Substitutions in a nanobody against a DUF448 domain-containing protein

The target is a DUF448 domain-containing protein from an Actinomycetota bacterium, and the sequence used may be a single domain of it.

Target sequence: MSVTRMCVGCRNRSTTDSLIRVVCEDLQVIVDRNRTHGGRGAYVHCNLECVQSAAIRKALPRALRVSALLDLQALIAYVTQESEVINR

Starting nanobody: QVQLQESGGGLVQAGGSLRLSCAASGTIISSIDVGWYRQAPGKQREWVAGILSGGLIAYADFVKGRFTISRDNAKNTVFLQMNSLKPEDTAVYYCNRLLLKFKGGIEPWGKGTQVTVSS

This is the structural model for those sequences.
Amino acid sequence: MSVTRMCVGCRNRSTTDSLIRVVCEDLQVIVDRNRTHGGRGAYVHCNLECVQSAAIRKALPRALRVSALLDLQALIAYVTQESEVINR
Amino acid sequence: QVQLQESGGGLVQAGGSLRLSCAASGTIISSIDVGWYRQAPGKQREWVAGILSGGLIAYADFVKGRFTISRDNAKNTVFLQMNSLKPEDTAVYYCNRLLLKFKGGIEPWGKGTQVTVSS
Repeated sequence: MSVTRMCVGCRNRSTTDSLIRVVCEDLQVIVDRNRTHGGRGAYVHCNLECVQSAAIRKALPRALRVSALLDLQALIAYVTQESEVINR
Repeated sequence: QVQLQESGGGLVQAGGSLRLSCAASGTIISSIDVGWYRQAPGKQREWVAGILSGGLIAYADFVKGRFTISRDNAKNTVFLQMNSLKPEDTAVYYCNRLLLKFKGGIEPWGKGTQVTVSS
């Protein structure tokens, strides 16, 4: 039985194999690739549509329980590079 | 039909600057996610920078601090300001819709604009 989580972007539940876990570090949203980072995490599908949805709805600050502005550049860069059709 | 046209390349000395333009037709530039890519001879095409329709911006690690992507809605154009250019930045630069958002196939690539940085 795989664990399921809700994507904070589209709000659909998926197995954790199809989601990326993110955490807040120094007001930056970073990808917790090995799921070893302690503290509060959130899950989002690895695509720009879900990341952009989560940002617009302020779902990431809410899920990570941070009241300050979060820097999303690292998350967007990660998702863009992982999801490219052409080989990097 | 959405079309993106690259321009602004040229020959510059190391340390110099160039500003690339990606002019859109057939769509409103703020309604699409746009990326800059580059391809040096004998290498694979690589993502450089992106600006999402909602205004979020991101850069590849190798260009952090040197390049700035921006959008001018009145000109229907995305720009890439390239500063502190190095010889390894020599490549053909392309703009295209970020491929994550396009469904149904491979977006056609334009002719690109050549950037050559001499040492």

The site is mostly helical and draws on two stretches of the target, Asn47 to Ile56 and Leu72 to Arg88. At the start, the binder's CDR2 meets target Gln52 and Ile76, its CDR3 leucines lie against target Leu48, and its framework residues Trp47 and Tyr37 cover the target helix from Ala77 to Glu84. Numbering is sequential along each chain and follows no antibody scheme.

All structures and changes in binding described here are predictions, not measurements. Each mutant is built on, and compared with, the best design so far, called the reference.

1. The Gly54 to Val mutant looks, in the prediction, like a far better binder than the starting reference. This CDR2 position keeps its backbone hydrogen bond to target Gln52, and now has a side chain to rest against target Gln52 and Ile56. Valine probably covers surface that glycine leaves bare. The substitution is carried forward.

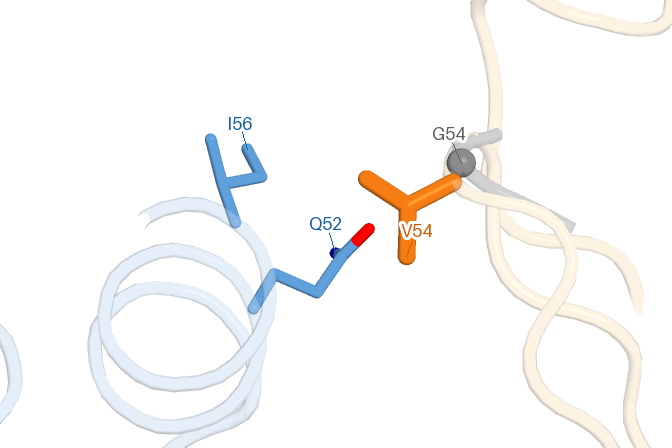
Gly54 to Val beside target Gln52 and Ile56, with old side chains gray, new ones orange and target residues blue. Only one of the repeated predictions is pictured each time, with dashes for its possible hydrogen bonds; only those that persist from model to model count as bonds in the text.

2. Here is what Asp33 to Phe with Leu99 to Arg does: it raises predicted affinity. In CDR1, position 33 trades a hydrogen bond to target Gln52 for packing against target Leu48, Glu49 and Gln52. In CDR3, Arg99 replaces leucine's packing with hydrogen bonds to the backbone of target Val85. The pose also shifts, and neither substitution can be credited alone. Both are kept.

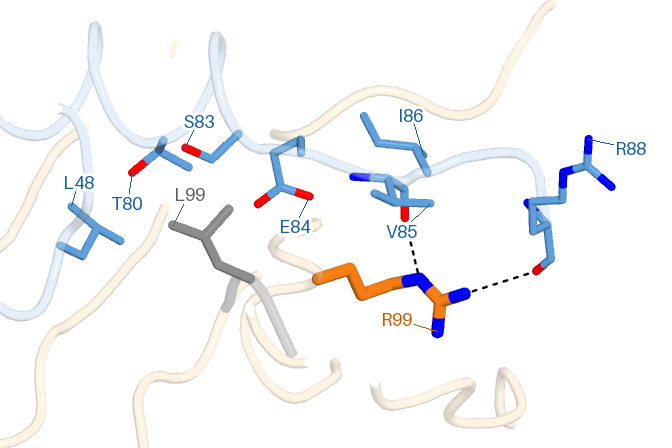
Leu99 to Arg near target Leu48, Ser83, Glu84 and Val85.

3. With Leu100 to Arg and Phe102 to Lys in CDR3, the binder is expected to track the reference closely. Position 100 leaves target Leu48 and Ser83 for Glu49, while position 102 stays peripheral. In the shifted pose, binder Leu98 takes up target Leu48, perhaps offsetting the loss of the bonds to target Val85. The reference stands.

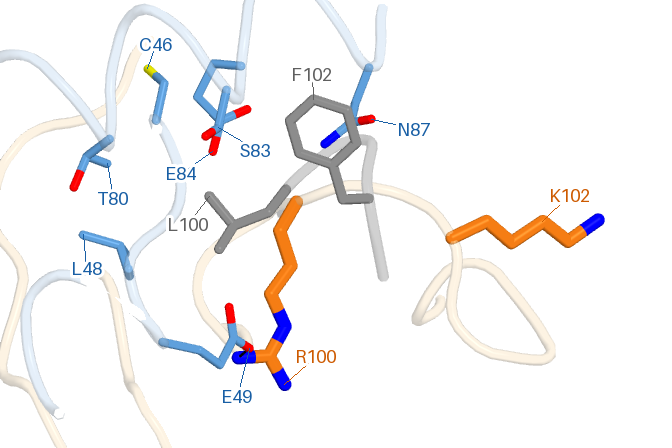
Leu100 to Arg and Phe102 to Lys near target Leu48, Glu49, Ser83 and Asn87.

4. According to the prediction, Ser53 to Tyr in CDR2 makes the binder far worse at holding the target. Tyrosine gains a hydrogen bond to target Glu49 but gives up serine's side-chain bond to target Gln52, and binder Lys103 loses its salt bridge to that glutamate. The bulky ring may disturb this polar cluster. Serine stays.

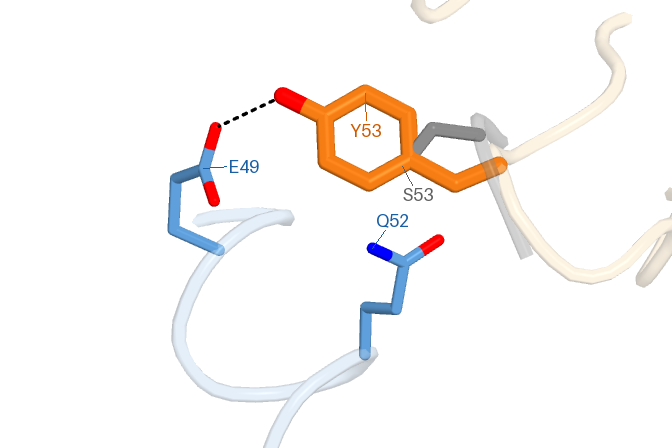
Ser53 to Tyr beside target Glu49 and Gln52.

5. The mutant combining Ser53 to Gly and Ala58 to Leu is modelled as a far worse binder than the reference. No reliable pose emerges, so only the old CDR2 contacts guide us: Ser53 hydrogen-bonds to target Gln52, and Ala58 fits against target Gln73, Ile76 and Ala77. Leucine may be too large there, although glycine could share the blame. Neither is kept.

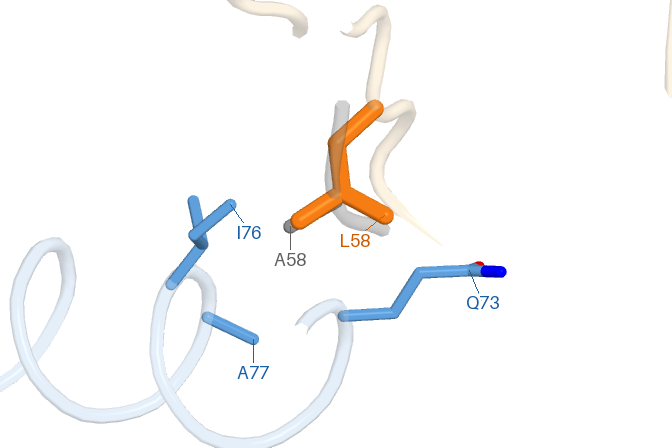
Ala58 to Leu with target Gln73, Ile76 and Ala77.

6. Here is what Phe33 to Glu does: it sharply lowers predicted affinity. The ring's packing against target Leu48, Glu49 and Gln52 gives way to a hydrogen bond to Gln52, and the salt bridge from binder Lys103 disappears. An acid probably sits poorly beside the target's leucine and glutamate. Phenylalanine stays.

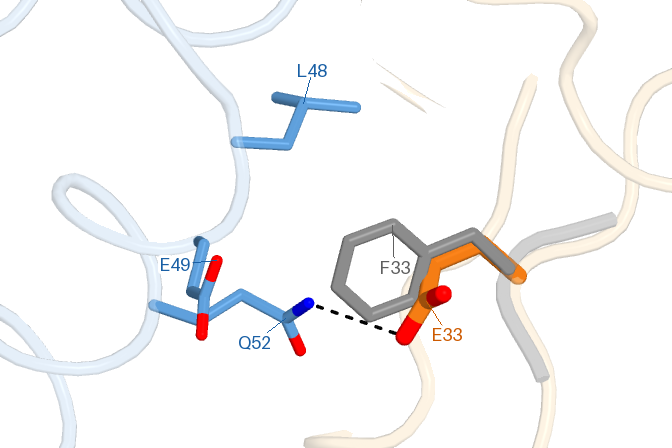
Phe33 to Glu beside target Leu48, Glu49 and Gln52.

7. With Ser53 to Pro, Ile57 to Thr and Arg99 to Pro included, the binder is expected to outbind the reference. Both prolines exchange hydrogen bonds for packing, Pro53 against target Gln52 and Pro99 against target Ser83, Glu84 and Arg88. Position 57 remains marginal. Target Arg88 also gains hydrogen bonds with binder Tyr37 and the backbone of binder Arg97. Proline may steady the loops, but the individual effects are unresolved. All three enter the reference.

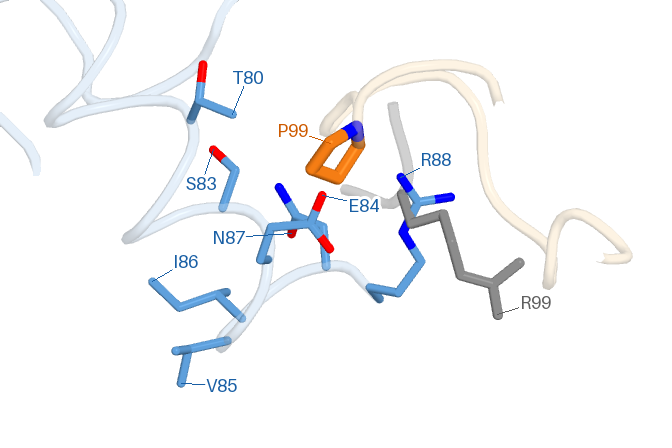
Arg99 to Pro near target Ser83, Glu84, Val85 and Arg88.

8. According to the prediction, Phe33 to Met weakens the binder's hold. Methionine still reaches target Leu48 and Gln52, but binder Tyr37, Arg97 and Pro99 lose their contacts with target Arg88. A rigid ring may support the wider interface better than a flexible chain does. The mutant is dropped.

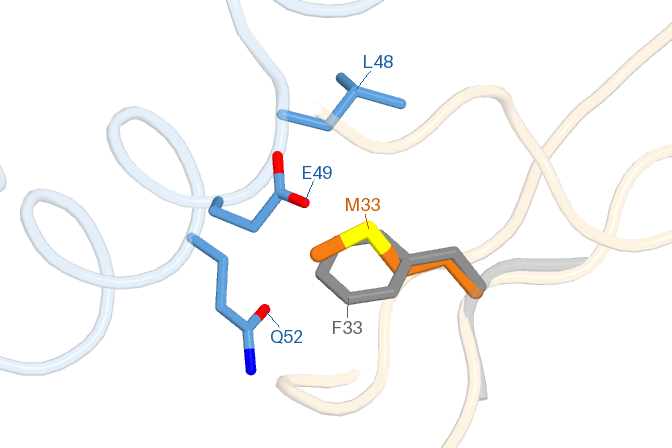
Phe33 to Met beside target Leu48, Glu49 and Gln52.

9. The mutant with Ala58 to Asn, Tyr59 to Asn and Lys101 to Ser looks far worse in predicted binding, and cannot be placed with confidence. In the reference, Ala58 and Tyr59 lie on the target helix around Gln73, while Lys101 in CDR3 contacts target Asn47 and Glu49. Polar asparagines may pack poorly on that helix. None is carried forward.

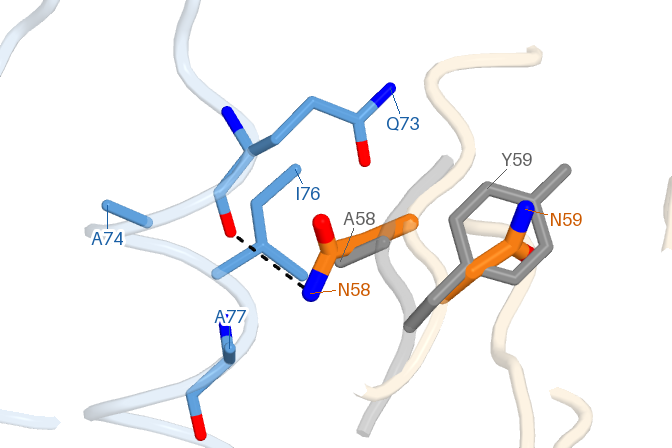
Ala58 to Asn and Tyr59 to Asn with target Gln73, Ile76 and Ala77.

10. Here is what Phe33 to Val, Asn96 to Asp and Phe102 to Leu do together: they greatly lower predicted affinity. They remove rings that lie against target Leu48 and Gln52 (Phe33) and target Glu49 (Phe102), whereas Asn96 only grazes target Arg88. Lost aromatic packing is a plausible cause, though there is no dependable pose to check. The reference is unchanged.

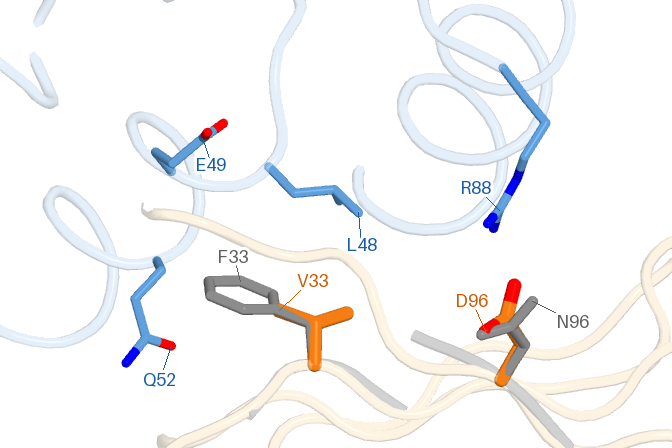
Phe33 to Val and Asn96 to Asp, laid onto the reference pose, with target Leu48, Gln52 and Arg88.

11. With Pro53 to Asn and Thr57 to His, the binder is expected to underperform the reference. Asn53 adds a backbone hydrogen bond to target Gln52, and His57 stays at the fringe. Nearby, binder Leu56 loses target Leu72 while binder Leu52 gains target Leu48. These exchanges do not clearly explain the decline. Neither substitution is kept.

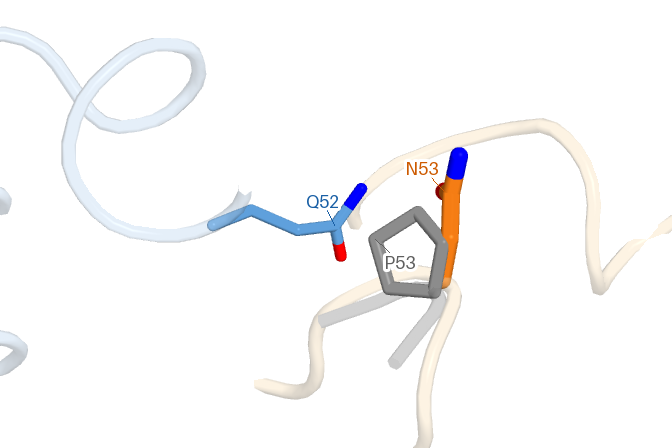
Pro53 to Asn beside target Gln52.

12. According to the prediction, Phe33 to Trp makes the binder about as good at holding the target as before. The larger ring meets the same target residues, Leu48 and Gln52. Read alongside methionine and glutamate, this suggests that an aromatic face matters and extra size adds little. Phe33 remains.

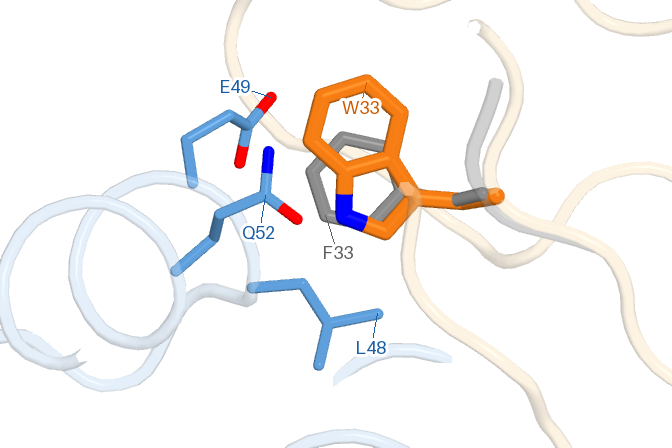
Phe33 to Trp beside target Leu48, Glu49 and Gln52.

13. The mutant pairing Val54 to Thr with Asn96 to Phe is modelled as a much poorer binder, with no trustworthy pose. Threonine puts a hydroxyl where valine meets target Ile56, and phenylalanine adds bulk to CDR3 near target Arg88. Either could be responsible, and both are discarded.

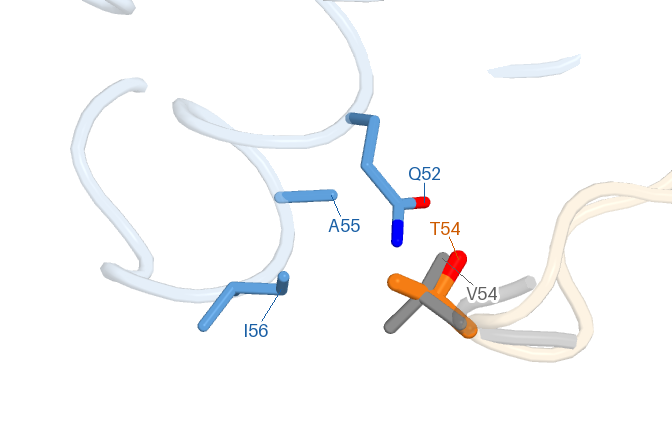
Val54 to Thr, laid onto the reference pose, with target Gln52, Ala55 and Ile56.

14. Here is what Asn96 to Ser does: it leaves predicted affinity essentially unchanged. Both small polar side chains only brush target Arg88, so there is probably little to gain or lose. The reference keeps asparagine.

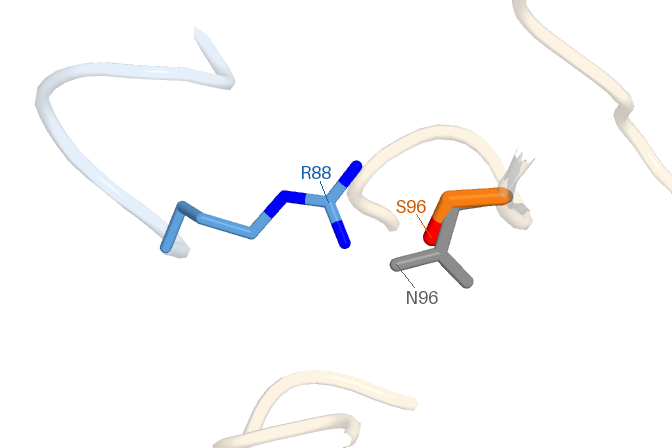
Asn96 to Ser near target Arg88.

15. With Leu98 to Phe and Lys103 to Trp, the binder is expected to fall far short of the reference. Before the change, Leu98 rests on target Leu48 and Lys103 hardly reaches target Glu49. Large rings may crowd or reshape CDR3, but the mutant's placement is too uncertain to tell. Neither is retained.

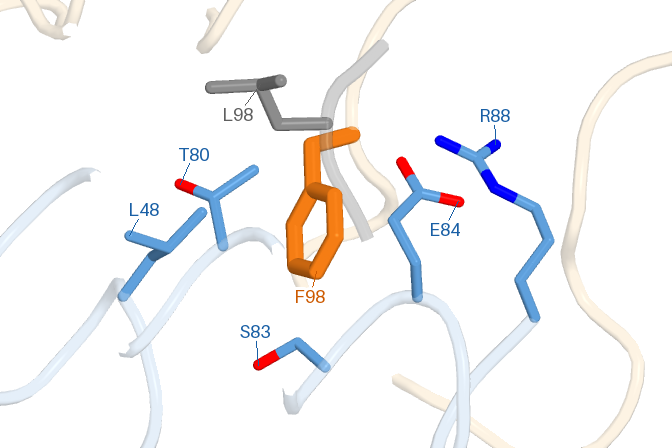
Leu98 to Phe, laid onto the reference pose, with target Leu48, Thr80, Ser83 and Glu84.

16. According to the prediction, Tyr59 to Glu, Leu98 to Ile and Pro99 to Ala make the binder worse at holding the target. Glu59 makes only glancing contact with target Gln73, Ile98 keeps target Leu48, and Ala99 engages target Asn87 instead of Ser83, Glu84 and Arg88. The hydrogen bonds to target Arg88 vanish, as in mutant 8, which may contribute. The reference stands.

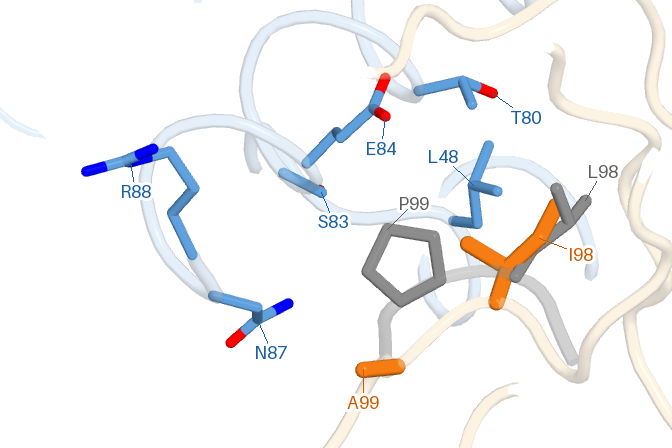
Pro99 to Ala and Leu98 to Ile near target Leu48, Asn87 and Arg88.

17. The mutant with Leu52 to Phe, Leu56 to Ile and Phe102 to Tyr looks, as computed, like a far weaker binder, and its pose is unresolved. In the reference, both CDR2 leucines touch target Ile76 and Phe102 lies against target Glu49. The chemistry changes little, so shape may be the issue. The mutant is set aside.

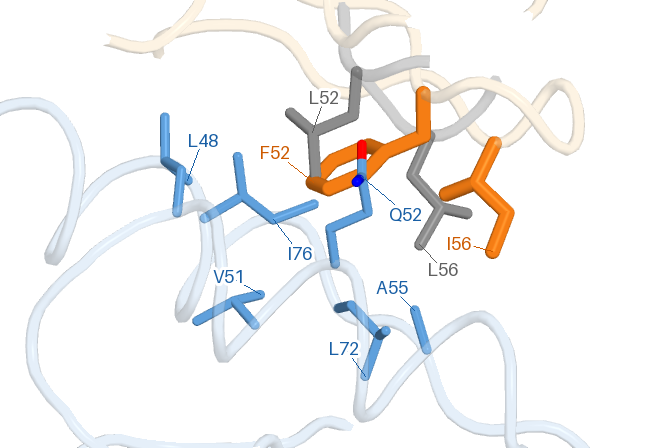
Leu52 to Phe and Leu56 to Ile with target Gln52, Leu72 and Ile76.

The best design overall is mutant 7, predicted to bind far better than the start and with a confidently modelled interface. It carries Asp33 to Phe, Ser53 to Pro, Gly54 to Val, Ile57 to Thr and Leu99 to Pro.

Final sequence: QVQLQESGGGLVQAGGSLRLSCAASGTIISSIFVGWYRQAPGKQREWVAGILPVGLTAYADFVKGRFTISRDNAKNTVFLQMNSLKPEDTAVYYCNRLPLKFKGGIEPWGKGTQVTVSS

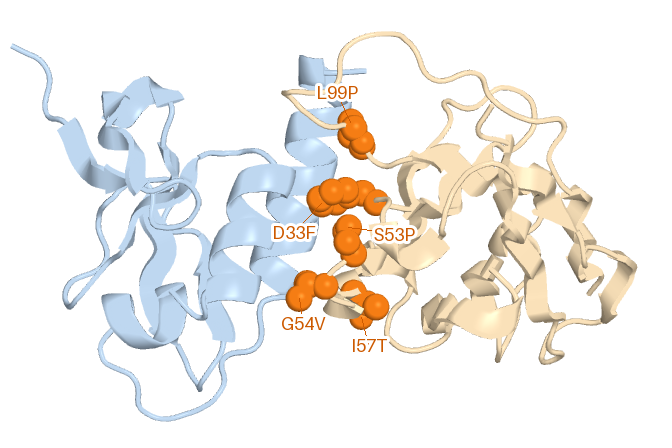
The final complex, with the target pale blue, the binder pale orange and side chains that differ from the start as orange spheres.

Against this target, the predictions favor closely fitted, largely nonpolar packing. Binder position 33 does best with phenylalanine or tryptophan over target Leu48 and Gln52, and position 54 with valine against target Gln52 and Ile56. Prolines at binder positions 53 and 99 are favored as a set with Thr57, an arrangement that engages target Arg88. Binder Tyr37, Trp47, Leu52, Leu56, Ala58, Tyr59 and Leu98 supply much of the remaining contact, while position 96 accepts asparagine or serine.

The predictions disfavor glutamate or methionine at binder position 33 and tyrosine at 53. They also caution against added bulk at 52, 58 and 98 and added polarity at 54, 58 and 59, although that evidence comes only from combined substitutions.